The target was a YjfA family protein from Fictibacillus: MRWSTGCSKDARTVRSVDIVCEETDLVRGEVYIRHSNKCHASWAQVYFGFPLEKGETGNAEIRQFDSHKIFMRLYDCASPGGNGKVSPGQLSCYSAMVNNPAGNYARAQGVWSKNGIYFWGFGNTSYY

The starting nanobody, numbered sequentially along its chain, was: QVQLQESGGGLVQPGGSLRLSCAASGSVSSILGMGWYRQPPGKQREWVATILRSGKKFYADSVKGRFAISRDNAKNTVYLQMNDLKPEDTAVYYCNAMTYEGESWGQGTQVTVSS

The predicted pose of the binder on its target:
């Protein structure tokens, strides 16, 4: 269930992309794929440029794919193993880990929203 | 573990300049970005500036155009160039690093802007 804290010791950032607000084209933060070779695991993390304000929410999503790039599963910051979505006053969250051995793939998506249903921002990494 | 050490604070006259430094050590490869916060006398700590892993920079409205954040990756050091300082900039300035494990904070350096 829970990936070992040892996975974080050899973790590195293997992809990054800006989270861009759709209405303004302004960068709000970044999303990353973190990867541990020891654990054969990847996860997503977001880091917003400044603390989220009232009405804002942030999330990091990691998507797992097999060797033919067929989608297998999605975890986010709210999934067991993540630390919860980003709330006002906070800057970052991380998703649960997905298995990602050599030959498989993962992609991450960073998500920002304001006022629930009205304003959105996204960042989508390439495959790792 | 990431350790942060600030330096460069001091006493300066209004309109003057200071450059703060924050040297990072330890597990520096885990750092996603670094930033500066400040705590004015009797007030809560407030965000000042951030530099993300990409190099993108963010500033609080109160310091835009006067402060500049920058990074020297070879030295694992982030700087805050503070120009046109005002009495309201008086505060303890803290360096912050966001890692995949959470935030790390420095001990702070005092900046006092007074005639």
């Amino acid at each position: 269930m829970r990936w070992s804290t040892g996975c974080s010791k050899d973790a590195r950032t293997v992809r990054s992309v800006d989270i861009v607000c759709e209405e303004t084209d302004l960068v709000r933060g970044e999303v990353y794929i973190r990867h541990s070779n020891k654990c054969h695991a990847s996860w997503a993390q977001v880091y917003f440029g400044f603390p989220l304000e009232k009405g804002e929410t942030g999330n990091a999503e990691i998507r797992q794919f097999d060797s033919h790039k067929i989608f297998m599963r999605l975890y986010d910051c709210a999934s067991p193993g993540g630390n919860g979505k980003v709330s006002p006053g906070q800057l970052s969250c991380y998703s649960a880990m997905v298995n990602n051995p050599a030959g498989n793939y993962a992609r991450a998506q960073g998500v920002w929203s304001k006022n629930g249903i009205y304003f959105w921002g996204f960042g989508n990494t390439s495959y790792y | 573990q990431v350790q942060l050490q600030e330096s460069g604070g001091g006493l300066v006259q209004p309109g003057g300049s200071l450059r703060l430094s924050c040297a990072a050590s330890g597990s520096v490869s885990s750092i996603l970005g670094m930033g500066w916060y400040r705590q004015p006398p009797g007030k809560q700590r407030e965000w000042v500036a951030t530099i993300l892993r990409s190099g993108k920079k963010f500033y609080a409205d109160s310091v835009k155009g006067r402060f500049a954040i920058s990074r020297d990756n070879a030295k694992n050091t982030v700087y805050l160039q503070m120009n046109d300082l005002k009495p309201e900039d008086t505060a303890v300035y803290y360096c912050n690093a966001m890692t995949y494990e959470g935030e790390s904070w420095g001990q702070g350096t005092q900046v006092t802007v007074s005639s």

All structures and effects described here were predicted by a model, and none was measured.

The first design carried T50->M in the binder's CDR2, where threonine lay against target G49 and hydrogen-bonded to its backbone. The mutation was computed to be unfavorable, and the nanobody could no longer be placed reliably on the target. Methionine lacks the hydroxyl for that bond and was probably too long for the space.

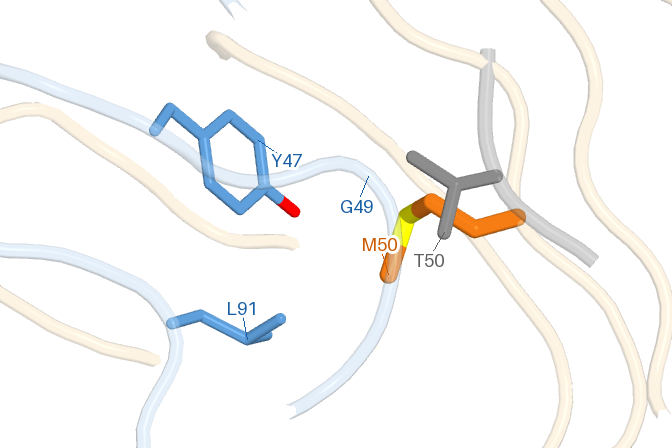
T50->M near target Y47, G49 and L91, with the old side chain gray, the new one orange and target residues blue. The close-ups each come from a single predicted structure, whose polar contacts are dashed; only those that persist from model to model count as bonds in the text.

S29->D changed a CDR1 serine that had no consistent partner on the target. The computed effect was neutral, so the starting sequence remained the working design. Aspartate found no partner either, suggesting that its charge stayed outside the interface.

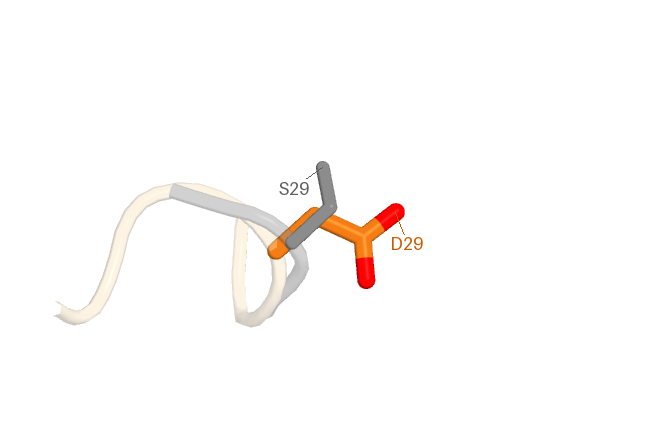
S29->D, with no target residue near enough to draw.

Also in CDR1, G33->A added a methyl group to a glycine that only grazed target Y47. This was computed to be strongly unfavorable. No dependable binding arrangement emerged, so the cause was uncertain, but glycine may have allowed a close approach or a backbone shape that alanine could not.

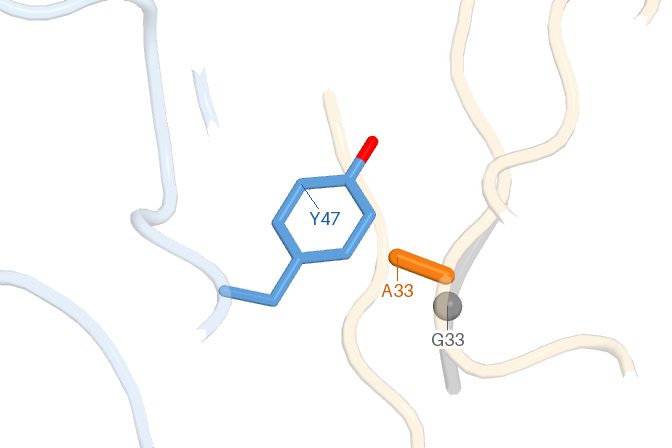
G33->A beside target Y47.

In CDR3, Y100->F removed the hydroxyl from a tyrosine resting against target R34. The change was computed to be favorable and entered the working design. Phenylalanine kept that contact and also reached target S8, A11 and W43. Without a polar tip needing water or a bonding partner, the ring could probably settle further into this patch.

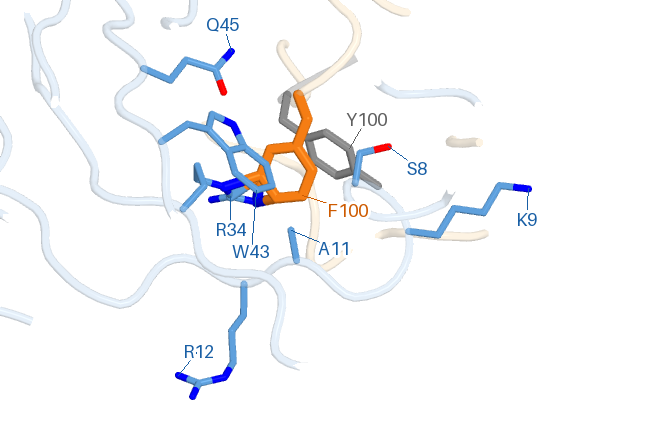
Y100->F with target S8, A11, R34 and W43.

L32->K put a charge in place of a CDR1 leucine that touched target Y32, Q45 and Y47. Against the new working design, it was computed to be unfavorable. Lysine retained both tyrosines and hydrogen-bonded to target S92, but binder R53 lost its packing and binder T99 lost its backbone bond to target Q45. One new bond probably could not repay those losses and the cost of partly burying a charge.

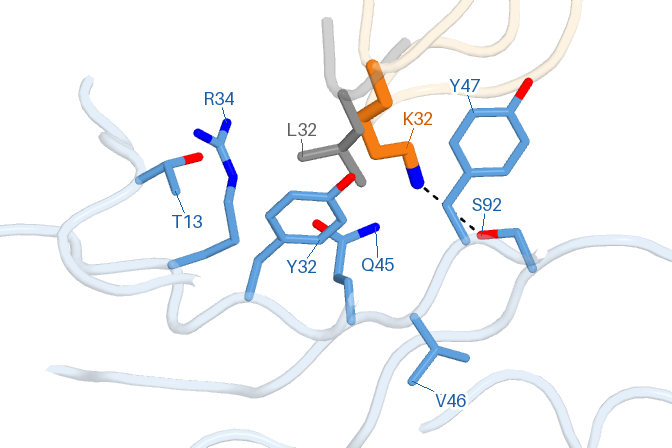
L32->K among target Y32, Q45, Y47 and S92.

G33->F placed a ring on the binder glycine at the edge of target Y47. The computed result was unfavorable. Phenylalanine packed against that tyrosine, but the nanobody shifted: its F100 gained contacts, while its L32 left target Q45 and its L52 left target G29 and Y47. Making room for the ring apparently unsettled its neighbors.

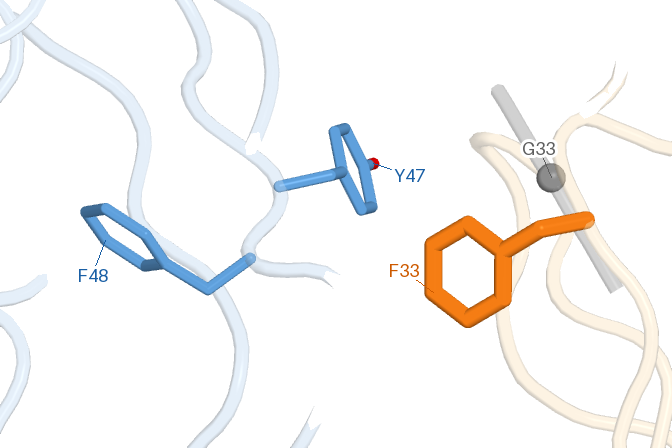
G33->F next to target Y47 and F48.

G33->Y gave the same glycine, with its faint contact to target Y47, a ring bearing a hydroxyl. This design was computed to be strongly unfavorable. The new tyrosine lay against target Y47 and bonded to the backbone of target F48, with the same gains and losses elsewhere as phenylalanine. The contacts did not explain the larger penalty, but small and large replacements alike pointed to a preference for glycine.

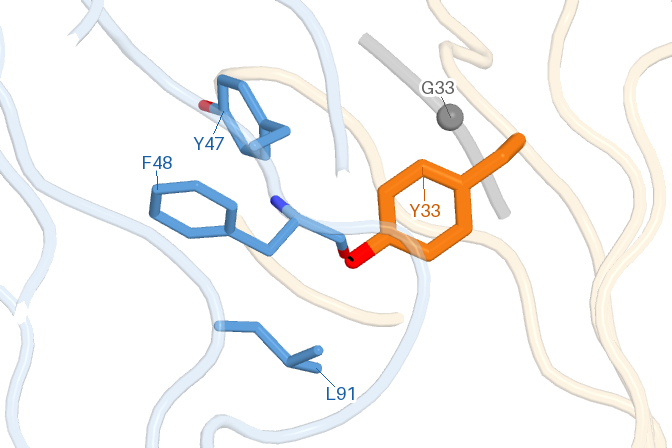
G33->Y with target Y47, F48 and L91.

With L32->N, the binder leucine touching target Y32, Q45 and Y47 became a polar residue of similar size. The mutation was computed to be unfavorable. Asparagine hydrogen-bonded to target T13 and, through its backbone, to target Y32, but no longer reached Q45 or Y47. Polar bonds seemed a poor exchange for nonpolar cover over this aromatic surface.

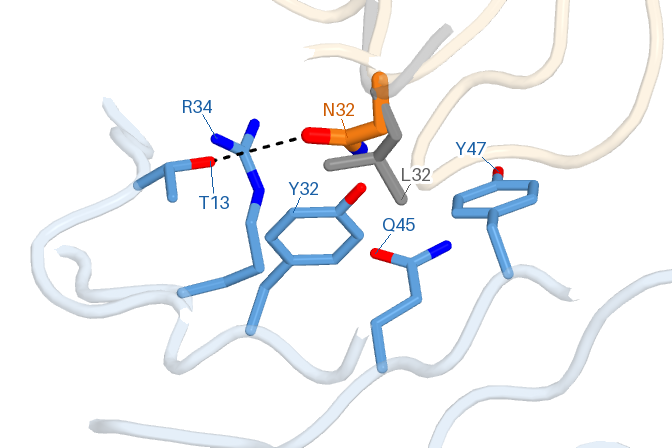
L32->N near target T13, Y32, Q45 and Y47.

L32->V shortened that leucine, again at its contact with target Y32, Q45 and Y47. Computed to be strongly favorable, it joined Y100->F in the working design. Valine held both tyrosines. Binder Y37 now met target P51, binder F100 met target Y32, and the backbone of binder T99 bonded to target Y47, although binder L52 and R53 lost some packing. A compact nonpolar side chain probably let CDR3 and the framework sit closer.

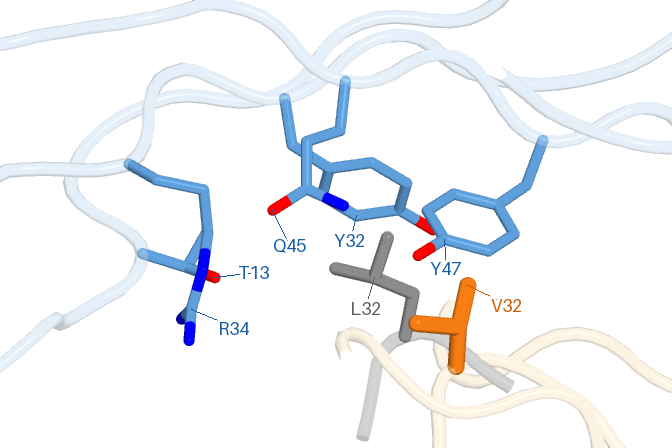
L32->V facing target Y32, Q45 and Y47.

In CDR2, L52->I rearranged a leucine that by now touched only target E30. The computed effect was strongly unfavorable. Isoleucine kept that contact and binder F100 gained one with target Q45, so the contacts offered no explanation. Branching next to the backbone may have suited this position poorly.

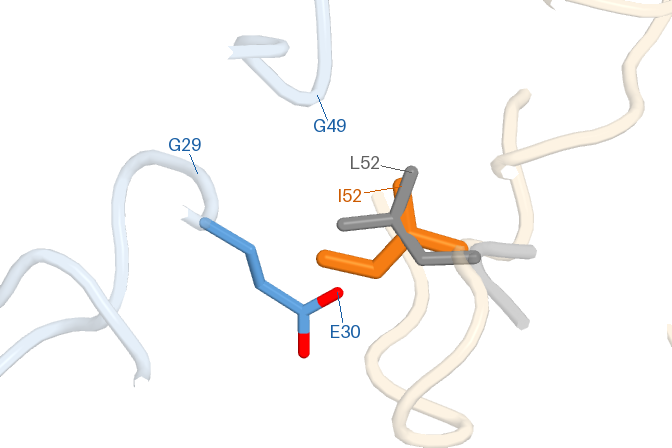
L52->I beside target G29, E30 and G49.

F100->V replaced the CDR3 phenylalanine, which in the working design lay against target Y32, R34 and Y47 and bonded through its backbone to target Q45. It was computed to be unfavorable. Valine preserved the backbone bond and the R34 contact but missed both tyrosines, presumably because it was too short to span them.

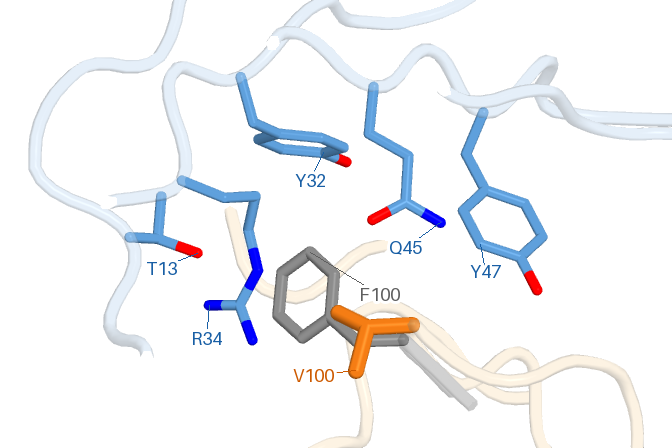
F100->V with target Y32, R34, Q45 and Y47.

F58->S exchanged a CDR2 ring covering target V27, R28, G49 and F50 for a small polar group. The design was computed to be strongly unfavorable. Of those partners serine kept only F50, and binder M98 also lost target Y47. Binder L52 picked up target G29 and G49, but this apparently could not replace the broad surface the ring had buried.

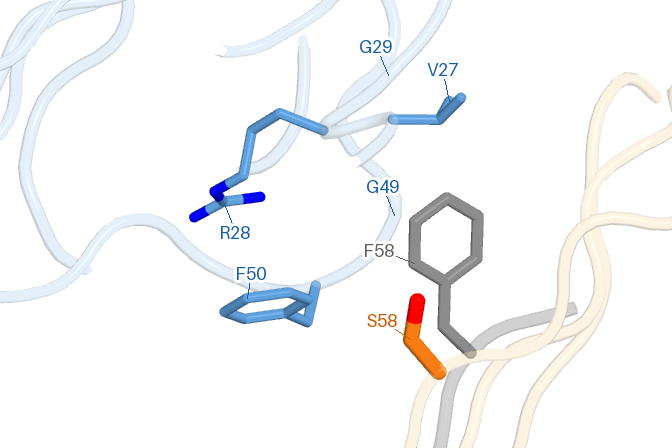
F58->S among target V27, R28, G49 and F50.

F100->G removed the whole binder side chain spanning target Y32, R34 and Y47. Its effect was computed to be strongly unfavorable. Glycine merely brushed the target, and the nanobody moved, forming some new contacts but losing those from its Y37 to target P51, M98 to target L91 and T99 to target Y47. The decline from phenylalanine through valine to glycine suggested that the ring helped orient the whole binder.

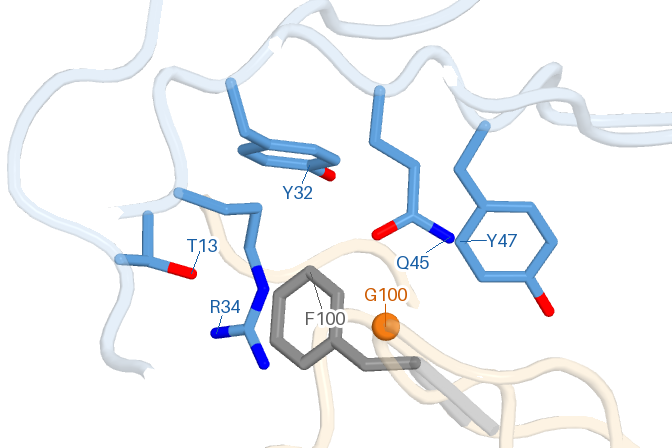
F100->G near target Y32, R34, Q45 and Y47.

M98->K altered a CDR3 methionine lying against target Y47 and L91. It was computed to make little difference, and methionine was retained. Lysine touched the same pair, while binder L52 gained contacts and binder Y37 lost target P51. Its long carbon chain probably stood in for methionine, with the charged tip left in water.

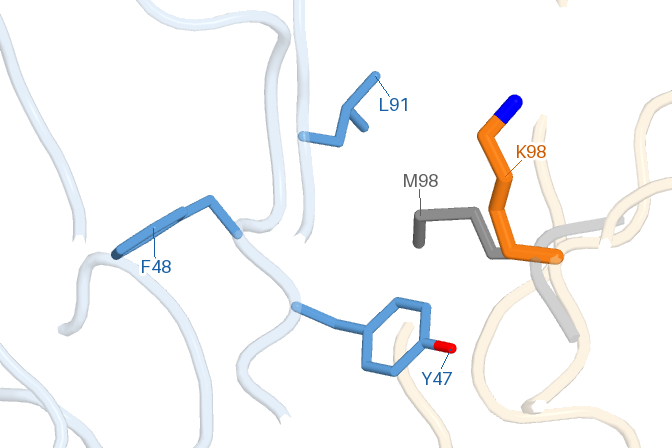
M98->K alongside target Y47, F48 and L91.

M98->V put a short, branched residue at the same contact with target Y47 and L91. The computed outcome was unfavorable. Valine reached only Y47, and the binder repositioned, gaining hydrogen bonds at its S29 but losing contacts made by its Y37, F58 and T99. Taken with lysine, this implied that reach mattered more here than a purely nonpolar side chain.

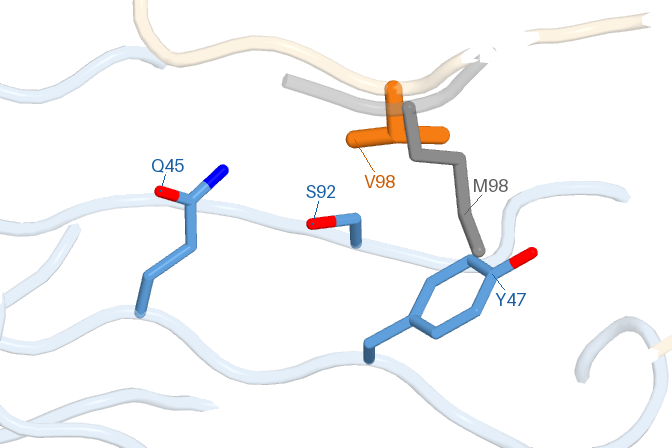
M98->V near target Q45, Y47 and S92, with the old binder overlaid on the new pose.

L52->F enlarged the CDR2 leucine whose only partner was target E30. This mutation was computed to be favorable and was carried into the working design. The ring contacted target G29, E30, Y47, F48 and G49. Because glycines leave the backbone exposed, that patch likely offered a shallow surface suited to a flat ring.

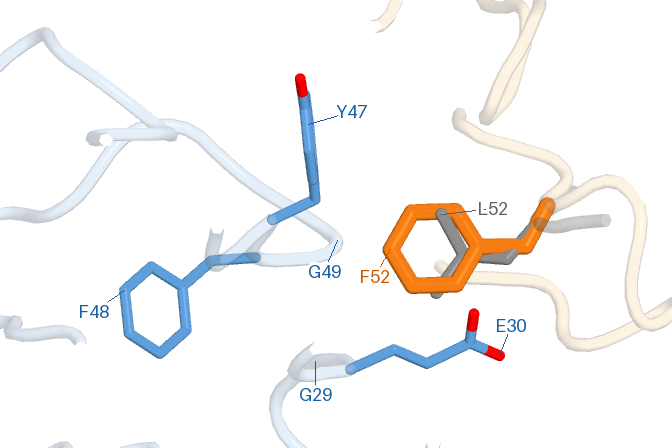
L52->F with target G29, E30, Y47, F48 and G49.

F52->Y added a hydroxyl to the new ring lying over target G29, E30, Y47, F48 and G49. The addition was computed to be strongly unfavorable. Tyrosine hydrogen-bonded to the backbone of target Y47 and G49 but stopped packing against Y47 and F48. Accommodating the hydroxyl may have displaced the ring, and stripping its water may have cost more than the bonds returned.

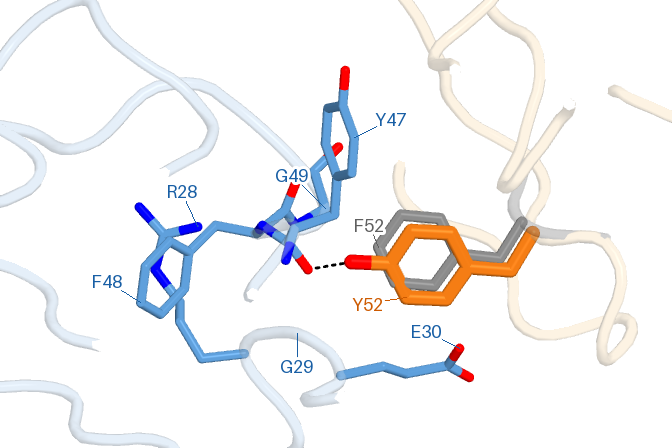
F52->Y among target G29, E30, Y47, F48 and G49.

S54->F replaced a CDR2 serine that hydrogen-bonded to target E30. It was computed to be unfavorable. Phenylalanine could not form that bond and only skimmed target S16 and E30, so a useful polar contact was probably traded for a largely exposed ring.

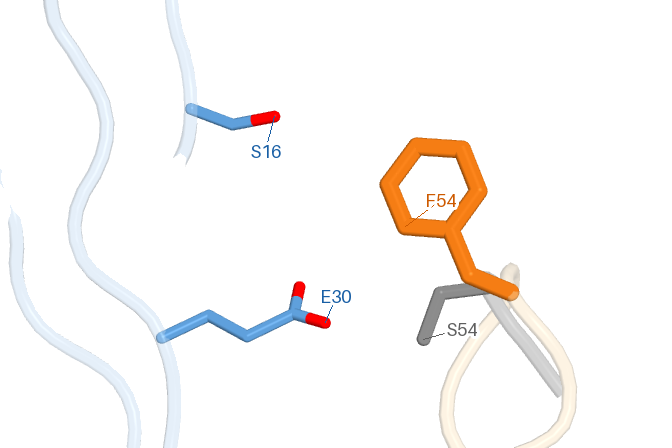
S54->F beside target S16 and E30.

The best design overall carried L32->V + L52->F + Y100->F and was computed to be strongly favorable relative to the start, with a confidently predicted interface: QVQLQESGGGLVQPGGSLRLSCAASGSVSSIVGMGWYRQPPGKQREWVATIFRSGKKFYADSVKGRFAISRDNAKNTVYLQMNDLKPEDTAVYYCNAMTFEGESWGQGTQVTVSS

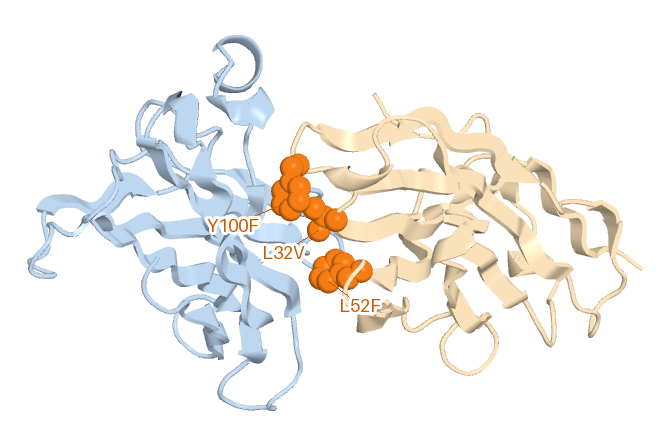
The final complex, with the target pale blue, the binder pale orange and the side chains from L32->V + L52->F + Y100->F as orange spheres.

Against this target, the predictions favored well-fitted nonpolar packing around target Y47. On the binder, that meant a compact valine at 32 against target Y32 and Y47, phenylalanine at 100 spanning those tyrosines and target R34, and a long side chain at 98 reaching target L91. Phenylalanines at 52 and 58 covered the neighboring patch around target G29 and G49, while framework Y37 and W47 met target P51. The favored design also kept polar links from binder T50 to the backbone of target G49, binder S54 to target E30, and the CDR3 backbone to target Q45 and Y47, plus a salt bridge from binder K56 to target D18.

The predictions argued against replacing binder G33, adding bulk at 50 or 54, putting polar residues at 32, shrinking 58, 98 or 100, and using isoleucine at 52. At both 52 and 100 they preferred phenylalanine to tyrosine, and they repeatedly disfavored new side-chain hydrogen bonds that came at the expense of packing.